Our target is a four-helix bundle copper-binding protein from Bacteroidota: MNQTHQHDNSQNKDLLSILAQCADECDTCFDACLDNERTDALTKAIRLCRDCAKICRVTASFVASNSEVAKQVVSLCADICKKCAEVCSQDTDIEKETMHCAKICRDCEEACRSYK

Our starting binder is an antibody Fv, with heavy and light variable domains: VH: QVQLQQSDAELVKPGASVKISCKASGYTKTYYDIHWVKQKPEQGLEWIGYILLQAGFTKYNEKFKGKATLTADKSSSTAYMQLNSLTSEDSAVYFCKMDLVDYWGQGTTLTVSS VL: DIVMTQSQKFMSTSLGNRVSVTCKASQNVYNMLAWFQQKPGQSPKTLIYSASKRASGVPDRFTGSGSGTDFTLTINNVQSEDLAEYFCQQLYSTVDTFGGGTKLEIK

The predicted pose of the binder on its target:
Amino acid sequence: MNQTHQHDNSQNKDLLSILAQCADECDTCFDACLDNERTDALTKAIRLCRDCAKICRVTASFVASNSEVAKQVVSLCADICKKCAEVCSQDTDIEKETMHCAKICRDCEEACRSYK
Amino acid sequence: QVQLQQSDAELVKPGASVKISCKASGYTKTYYDIHWVKQKPEQGLEWIGYILLQAGFTKYNEKFKGKATLTADKSSSTAYMQLNSLTSEDSAVYFCKMDLVDYWGQGTTLTVSS
Amino acid sequence: DIVMTQSQKFMSTSLGNRVSVTCKASQNVYNMLAWFQQKPGQSPKTLIYSASKRASGVPDRFTGSGSGTDFTLTINNVQSEDLAEYFCQQLYSTVDTFGGGTKLEIK
């Protein structure tokens, strides 16, 4: 029986769920940007979505395993989600996919920042 | 062809609880967000929150925390909103919607009457 | 919360005219703004997303413009079926908020 593990996992389940969604949204946004006529104008979004999807999935692993360094990894993940959301929301040629990705990345950043 | 079908109108007494459903059909994507919106007669729209239909993650407008609880049944592609401790201020039409596909449910009218 | 203000609650016009519905955000929402149409007794329908992009099936007489804090929905060549309430929504914040709405009457 692991009482500390169960206690931590209730909040971790919410974080793990948004990390998974954010990773999938970033991959969807990455693919949508590559299909766009203006792909060259979306280079920053493409690269940040790629990076954000990777870090969200890695962070989920550290959180689920209760790693000693999970706080540091979650903090980096929050920073990357913030940057991704900013680029996706500030592009004047925003598609539905980039708009939705920005919203999910902001929720993911918030959840990461609340990790104790 | 995506459709959002909401449960029927409800007439309830103050202090009761009600659970409104929103069944999604005609789509195959895994990660959809179902948003809930309140519209009182002669008033505008208020965003209540959303739930990720598959993952179960929820986000609430702070005004509705404690009033509304969002849940989902993955197997039936159905989202639920429970409203607690009902008062006349809760009488409204409640909509569910999907942002990515721009579909709105038909609305569920809730009347709280003494 | 980001407050969305539609200063005109009611507008009246004639067929064929051009009308502009305005929406002001209390802070920068970039172009993360949508416009909706709600006809009496119906569910809302998306007209414009990303401030200026028409949703599928929306006539080209509906146009959206603006960014940041000031947004406009323009209806050219107003038709009788445009009798509706129009409202904006910002999608930038983690808490979505709506404008108060503008009811359009057609003489």

The site spans the target's helices around residues 14–25 and 86–110, including a loop at 91–95. It is rich in charged side chains, with hydrophobic Ile18, Ile94 and Met99 among them. Numbering is sequential along each chain, and binder residues are always marked heavy or light. Every structure and binding outcome here is a prediction, with no experimental measurement behind it.

We begin with heavy A55S, light L91F and light T94S. The alanine grazes target Ser17, the leucine rests on Met99, and the threonine lies against Arg106 and Asp107. This combination is predicted to impair binding, so the start remains the running best. Heavy Ser55 settles against target Ser17 and light Ser94 hydrogen-bonds to Glu110, but light Phe91 only brushes Lys103. The lost light-chain packing may outweigh these gains.

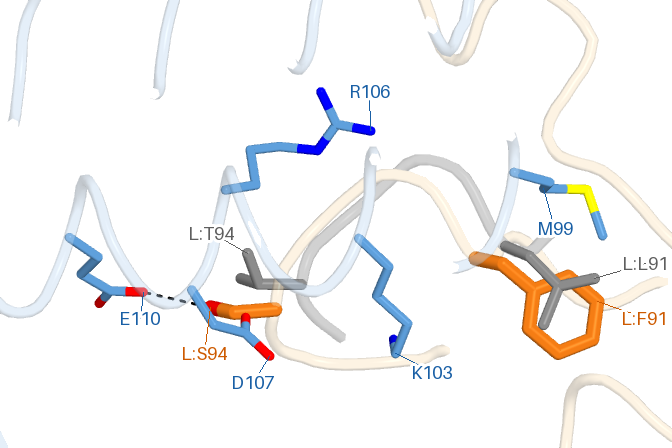
Light T94S and L91F, old side chains in gray and new in orange, with target Met99, Lys103, Arg106, Asp107 and Glu110 in blue. Only one of the repeated predictions is pictured each time, with dashes for its possible hydrogen bonds; only those that persist from model to model count as bonds in the text.

Next come heavy Y31H, light S50Q and light L91I. The tyrosine touches target Gln21 and Asp24, the serine hydrogen-bonds to the Ile94 backbone, and the leucine meets Met99. Together they are predicted to impair binding. Heavy His31 adds hydrogen bonds and light Gln50 keeps the backbone bond, but light Ile91 leaves target Met99, and heavy Asp99 loses its salt bridge to target Lys103. Either loss could matter.

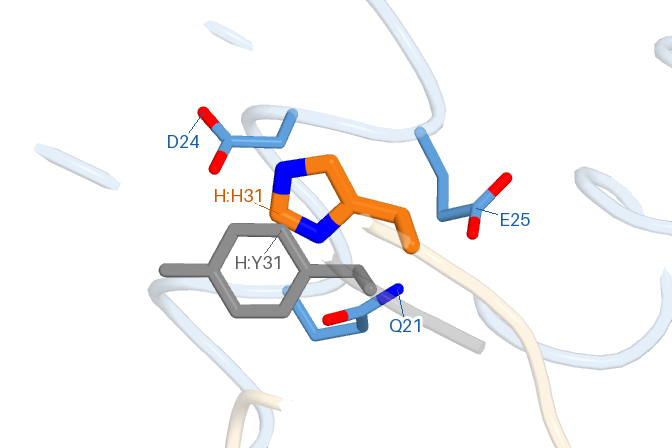
Heavy Y31H beside target Gln21, Asp24 and Glu25.

Now pair heavy L100Y with light Y92R. The leucine skims target Lys96, while the tyrosine lies against Arg106 and hydrogen-bonds to it through its own backbone. The pair is predicted to impair binding severely. No reliable pose emerges, so repulsion between the new arginine and target Arg106 is only a guess.

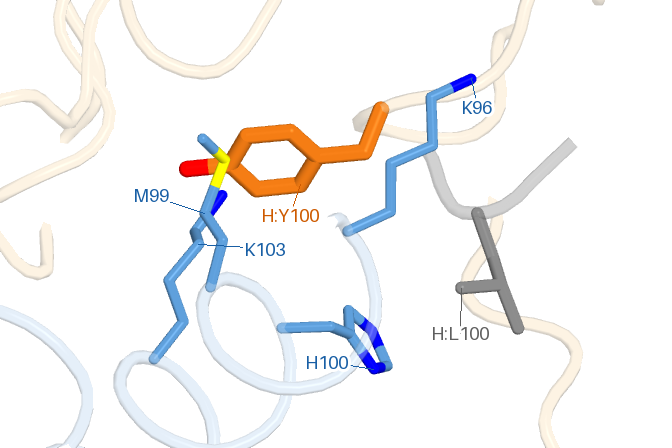
Heavy L100Y, overlaid on the earlier design's pose, with target Lys96, Met99, His100 and Lys103.

Heavy K59T replaces a lysine that forms a salt bridge with target Glu110. This edit is predicted to impair binding. Threonine, short and neutral, makes no lasting contact, and the bridge from heavy Asp99 to target Lys103 also disappears. New light-chain contacts apparently cannot make up for those charge pairs.

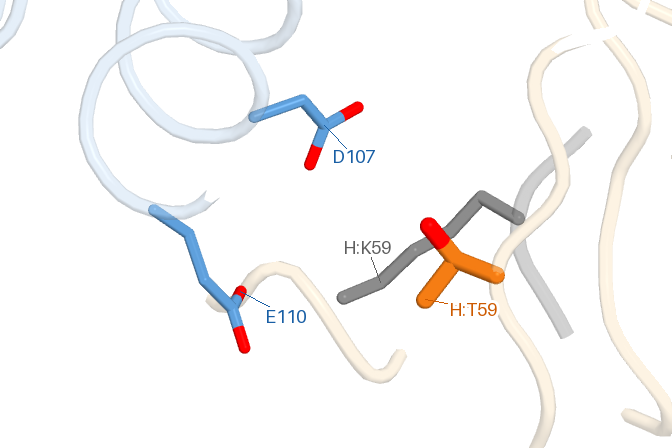
Heavy K59T with target Asp107 and Glu110.

Consider light S50K, at the serine bonded to the backbone of target Ile94. The prediction is impaired binding. Yet the lysine hydrogen-bonds to target Thr92, Thr98 and the Cys88 backbone, and lies along Glu95 and Met99. Contacts alone don't explain this; perhaps tucking a charge against the loop costs more than those bonds repay.

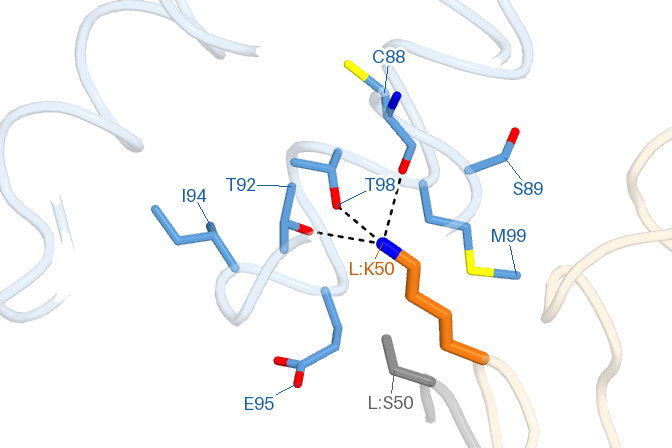
Light S50K among target Cys88, Thr92, Ile94, Glu95, Thr98 and Met99.

The next trial combines heavy L100A, light N31S and light S50D. The leucine lightly touches target Lys96, while the asparagine and serine both engage Ile94. These edits are predicted to impair binding greatly. Both light positions let go of target Ile94, light Asp50 sits against Met99, and heavy Asp33 loses its hydrogen bond to target His100. A carboxylate beside methionine may be a poor match, though no edit is isolated.

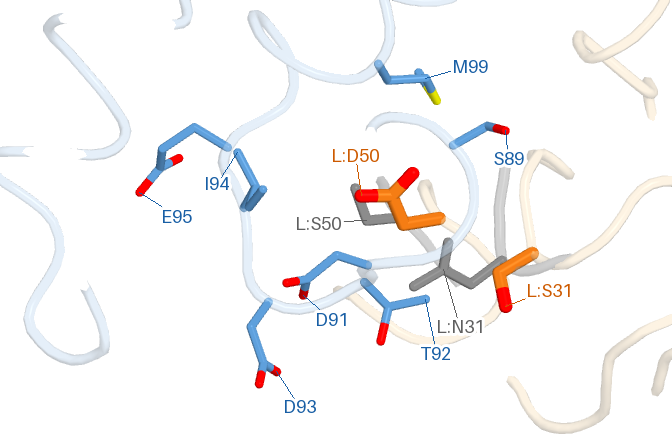
Light S50D and N31S near target Thr92, Ile94 and Met99.

Light Y30H and Y92K replace the tyrosines that rest on and hydrogen-bond to target Gln90 and Arg106, respectively. A large impairment of binding is predicted. The complex cannot be placed with confidence, so we can only suspect that the aromatic packing mattered.

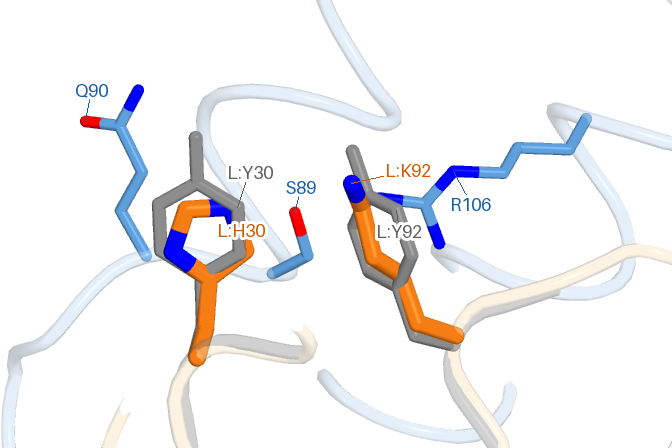
Light Y92K and Y30H with target Ser89, Gln90 and Arg106.

What about heavy D99E, which lengthens an acid paired with target Lys103? Predicted binding is essentially unchanged, and we keep the aspartate. Glutamate makes the same salt bridge, suggesting that the extra length is simply accommodated.

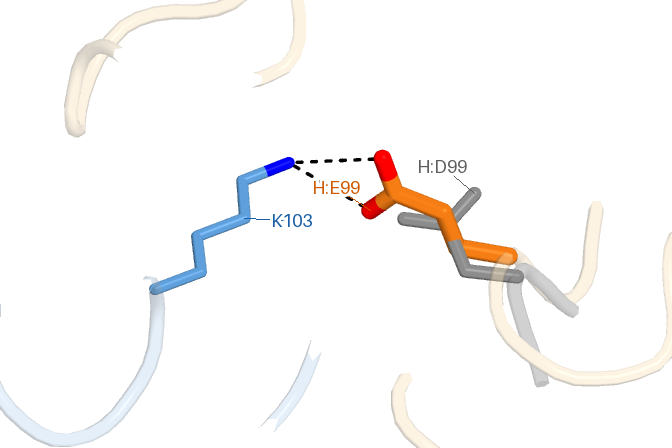
Heavy D99E with target Lys103.

Heavy Y31E puts an acid in place of the ring lying on target Gln21 and Asp24. It is predicted to improve binding and gives us a new running best. The glutamate itself hardly reaches target Gln21. Elsewhere, heavy Leu100 meets target Met99, light Lys53 meets Asp93, and light Thr94 bonds to Glu110, while heavy Asp99 loses its bridge. The benefit may be indirect, through a resettling of the interface.

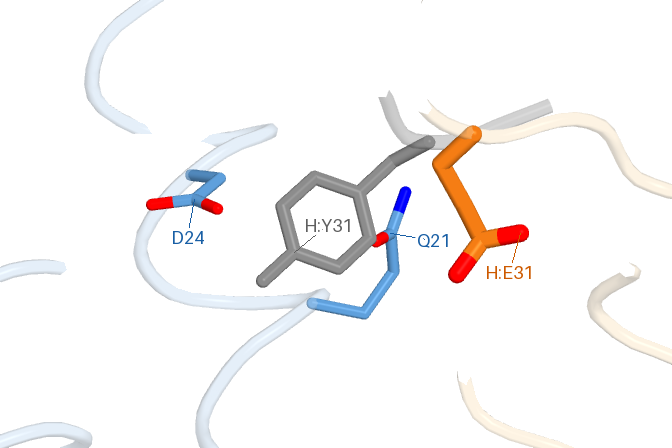
Heavy Y31E with target Gln21 and Asp24.

On that background, light L91W enlarges the residue resting on target Met99. This is predicted to impair binding sharply. Tryptophan still touches the methionine, though light Lys53 loses its packing against target Glu95. The contacts say little, but the double ring may be too bulky.

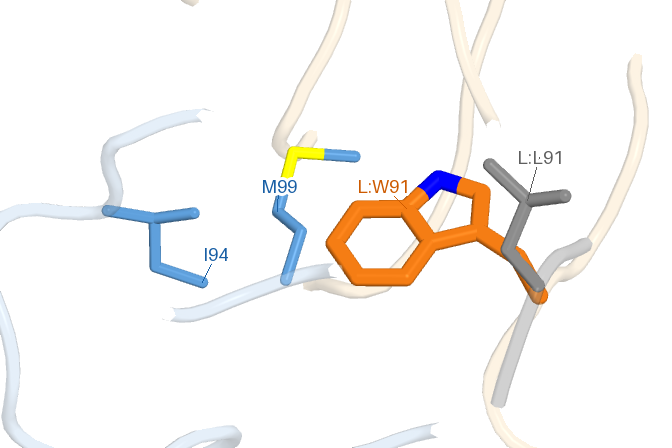
Light L91W beside target Ile94 and Met99.

Now take light Y30H, S93I and D96T. The tyrosine covers target Ser89 and Gln90, the serine's backbone bonds to Lys103, and the aspartate forms a salt bridge with that same lysine. The set is predicted to impair binding substantially. The histidine and isoleucine make only glancing contact, and the threonine nothing lasting. Releasing target Lys103 and Gln90 together is a plausible cause.

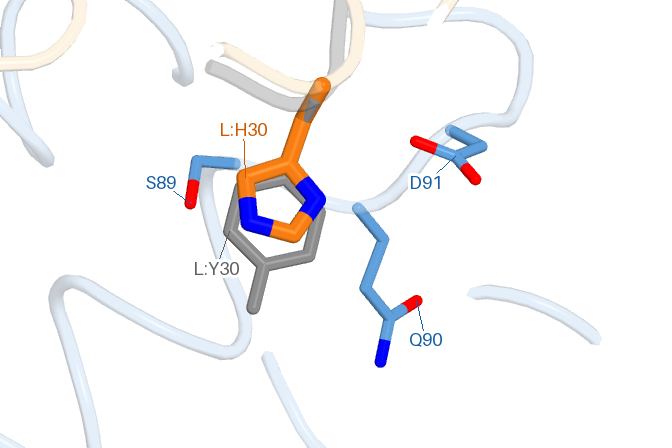
Light Y30H with target Ser89, Gln90 and Asp91.

Light L91A shortens the leucine that meets target Met99. Here the edit is predicted to impair binding. Alanine only grazes target Met99 and Lys103, so it is probably too small to fill the space.

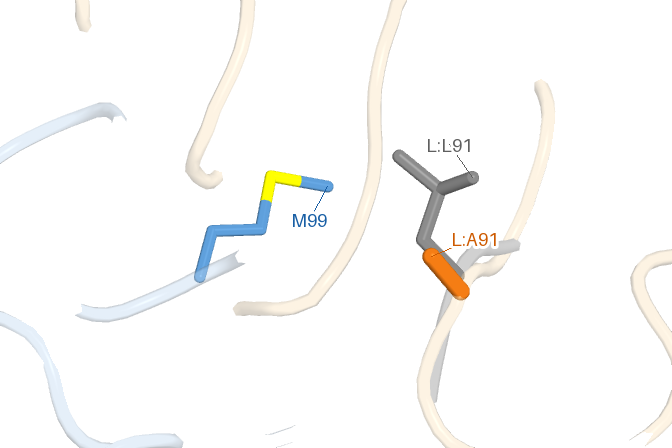
Light L91A with target Met99.

We turn to light Y30G and M32E. The tyrosine engages target Ser89 and Gln90, and the methionine touches Ser89 and Met99. Binding is predicted to be strongly impaired. Light Glu32 gains a salt bridge to target Arg106 but leaves Met99, and the glycine holds nothing steadily. The charge pair seems a poor exchange for the packing.

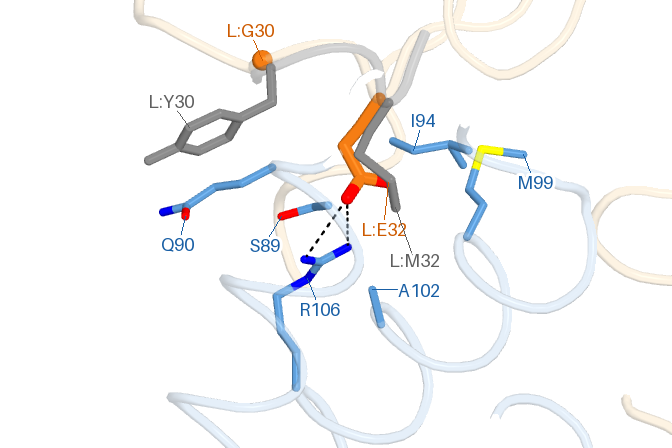
Light M32E and Y30G with target Ser89, Gln90, Met99 and Arg106.

Light L91F, this time alone, swaps the leucine against target Met99 for phenylalanine. It is predicted to leave binding about the same, so the running best stands. The ring keeps the methionine contact, and apparently fits where tryptophan does not.

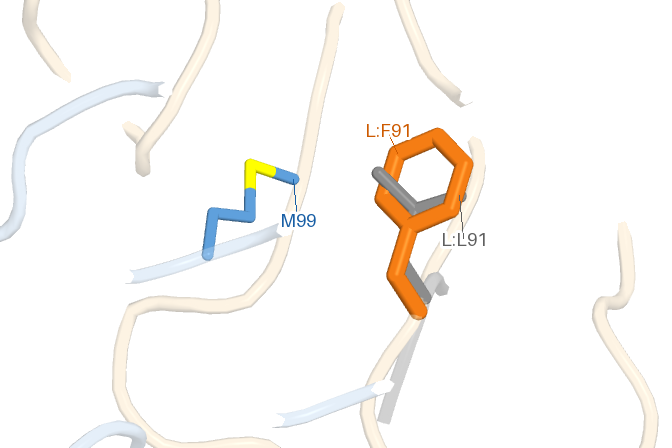
Light L91F with target Met99.

Next we combine heavy F57Y, heavy D99R and light A55D. The phenylalanine lies on target Asp14 and Ile18, the aspartate by now only brushes His100, and the alanine has no stable contact. This trial is predicted to improve binding, and all three edits carry forward. Heavy Tyr57 adds target Ser17 to its contacts, and heavy Arg99 bridges to Glu25 while lying against His100. Light Asp55 takes over target Lys96 from heavy Asp102. Better charge matching may help, but we cannot divide the credit.

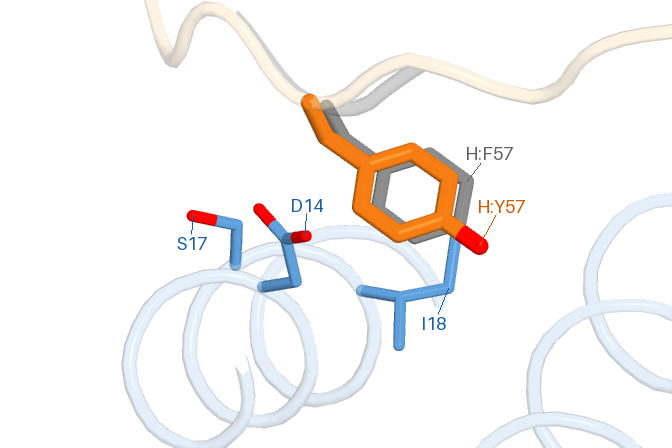
Heavy F57Y with target Asp14, Ser17 and Ile18.

Heavy L52I and light L91F then replace the leucines touching target Gln21 and Met99. The pair is predicted to improve binding and joins the running best. Each new residue keeps the same partner, while heavy Arg99 leaves target Glu25 and is now paired with Glu97. A subtly better fit is possible, but the contacts don't explain the gain. Because the background has changed since light L91F was tried alone, we cannot simply credit the isoleucine.

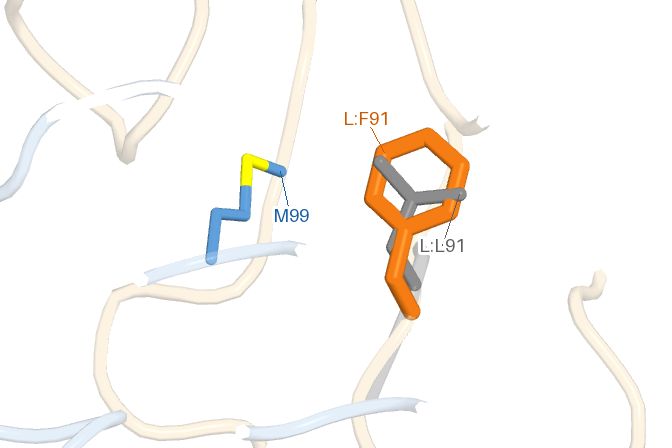
Light L91F, made alongside heavy L52I, with target Met99.

Now try heavy R99Y, heavy L100F and light S50Q. The arginine engages target Glu97 and His100, the leucine touches Met99, His100 and Lys103, and the serine rests on Ile94. These edits are predicted to impair binding markedly. Heavy Tyr99 meets target Lys103, heavy Phe100 keeps Met99 and His100, and light Gln50 shifts to Met99. The salt bridge is gone, and neighbors lose contacts with target Glu95 and Lys96, so added bulk may be displacing the loop.

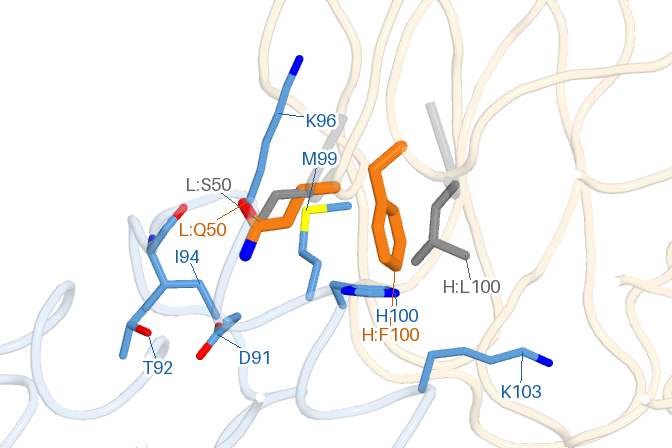
Heavy L100F and light S50Q with target Ile94, Lys96, Met99, His100 and Lys103.

The best design overall carries heavy Y31E, L52I, F57Y and D99R with light A55D and L91F. Its interface is confidently modelled, and it is predicted to bind far better than the start: VH: QVQLQQSDAELVKPGASVKISCKASGYTKTEYDIHWVKQKPEQGLEWIGYIILQAGYTKYNEKFKGKATLTADKSSSTAYMQLNSLTSEDSAVYFCKMRLVDYWGQGTTLTVSS VL: DIVMTQSQKFMSTSLGNRVSVTCKASQNVYNMLAWFQQKPGQSPKTLIYSASKRDSGVPDRFTGSGSGTDFTLTINNVQSEDLAEYFCQQFYSTVDTFGGGTKLEIK

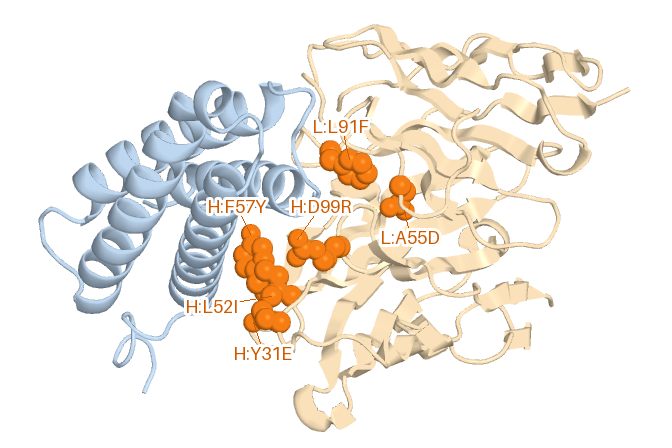
The whole final complex, with the target in pale blue, the binder in pale orange and side chains that differ from the start as orange spheres.

So what does this target want? The predictions favor hydrophobic packing around target Met99, supplied by light Met32, heavy Leu100 and a leucine or phenylalanine at light 91. Around that they favor complementary charges: heavy Lys59 for target Glu110 and, on evidence from combined edits, heavy Arg99 for Glu97, light Asp55 for Lys96 and light Asp96 for Lys103. The favored design also has tyrosines at light 30, light 92 and heavy 57, and glutamate rather than tyrosine at heavy 31.

The predictions argue against alanine or tryptophan at light 91, and against lysine in place of the small serine at light 50. More tentatively, they discourage glutamine or aspartate there, and giving up light Tyr30 or Tyr92. On this surface, an extra hydrogen bond or salt bridge is no guarantee of better predicted binding.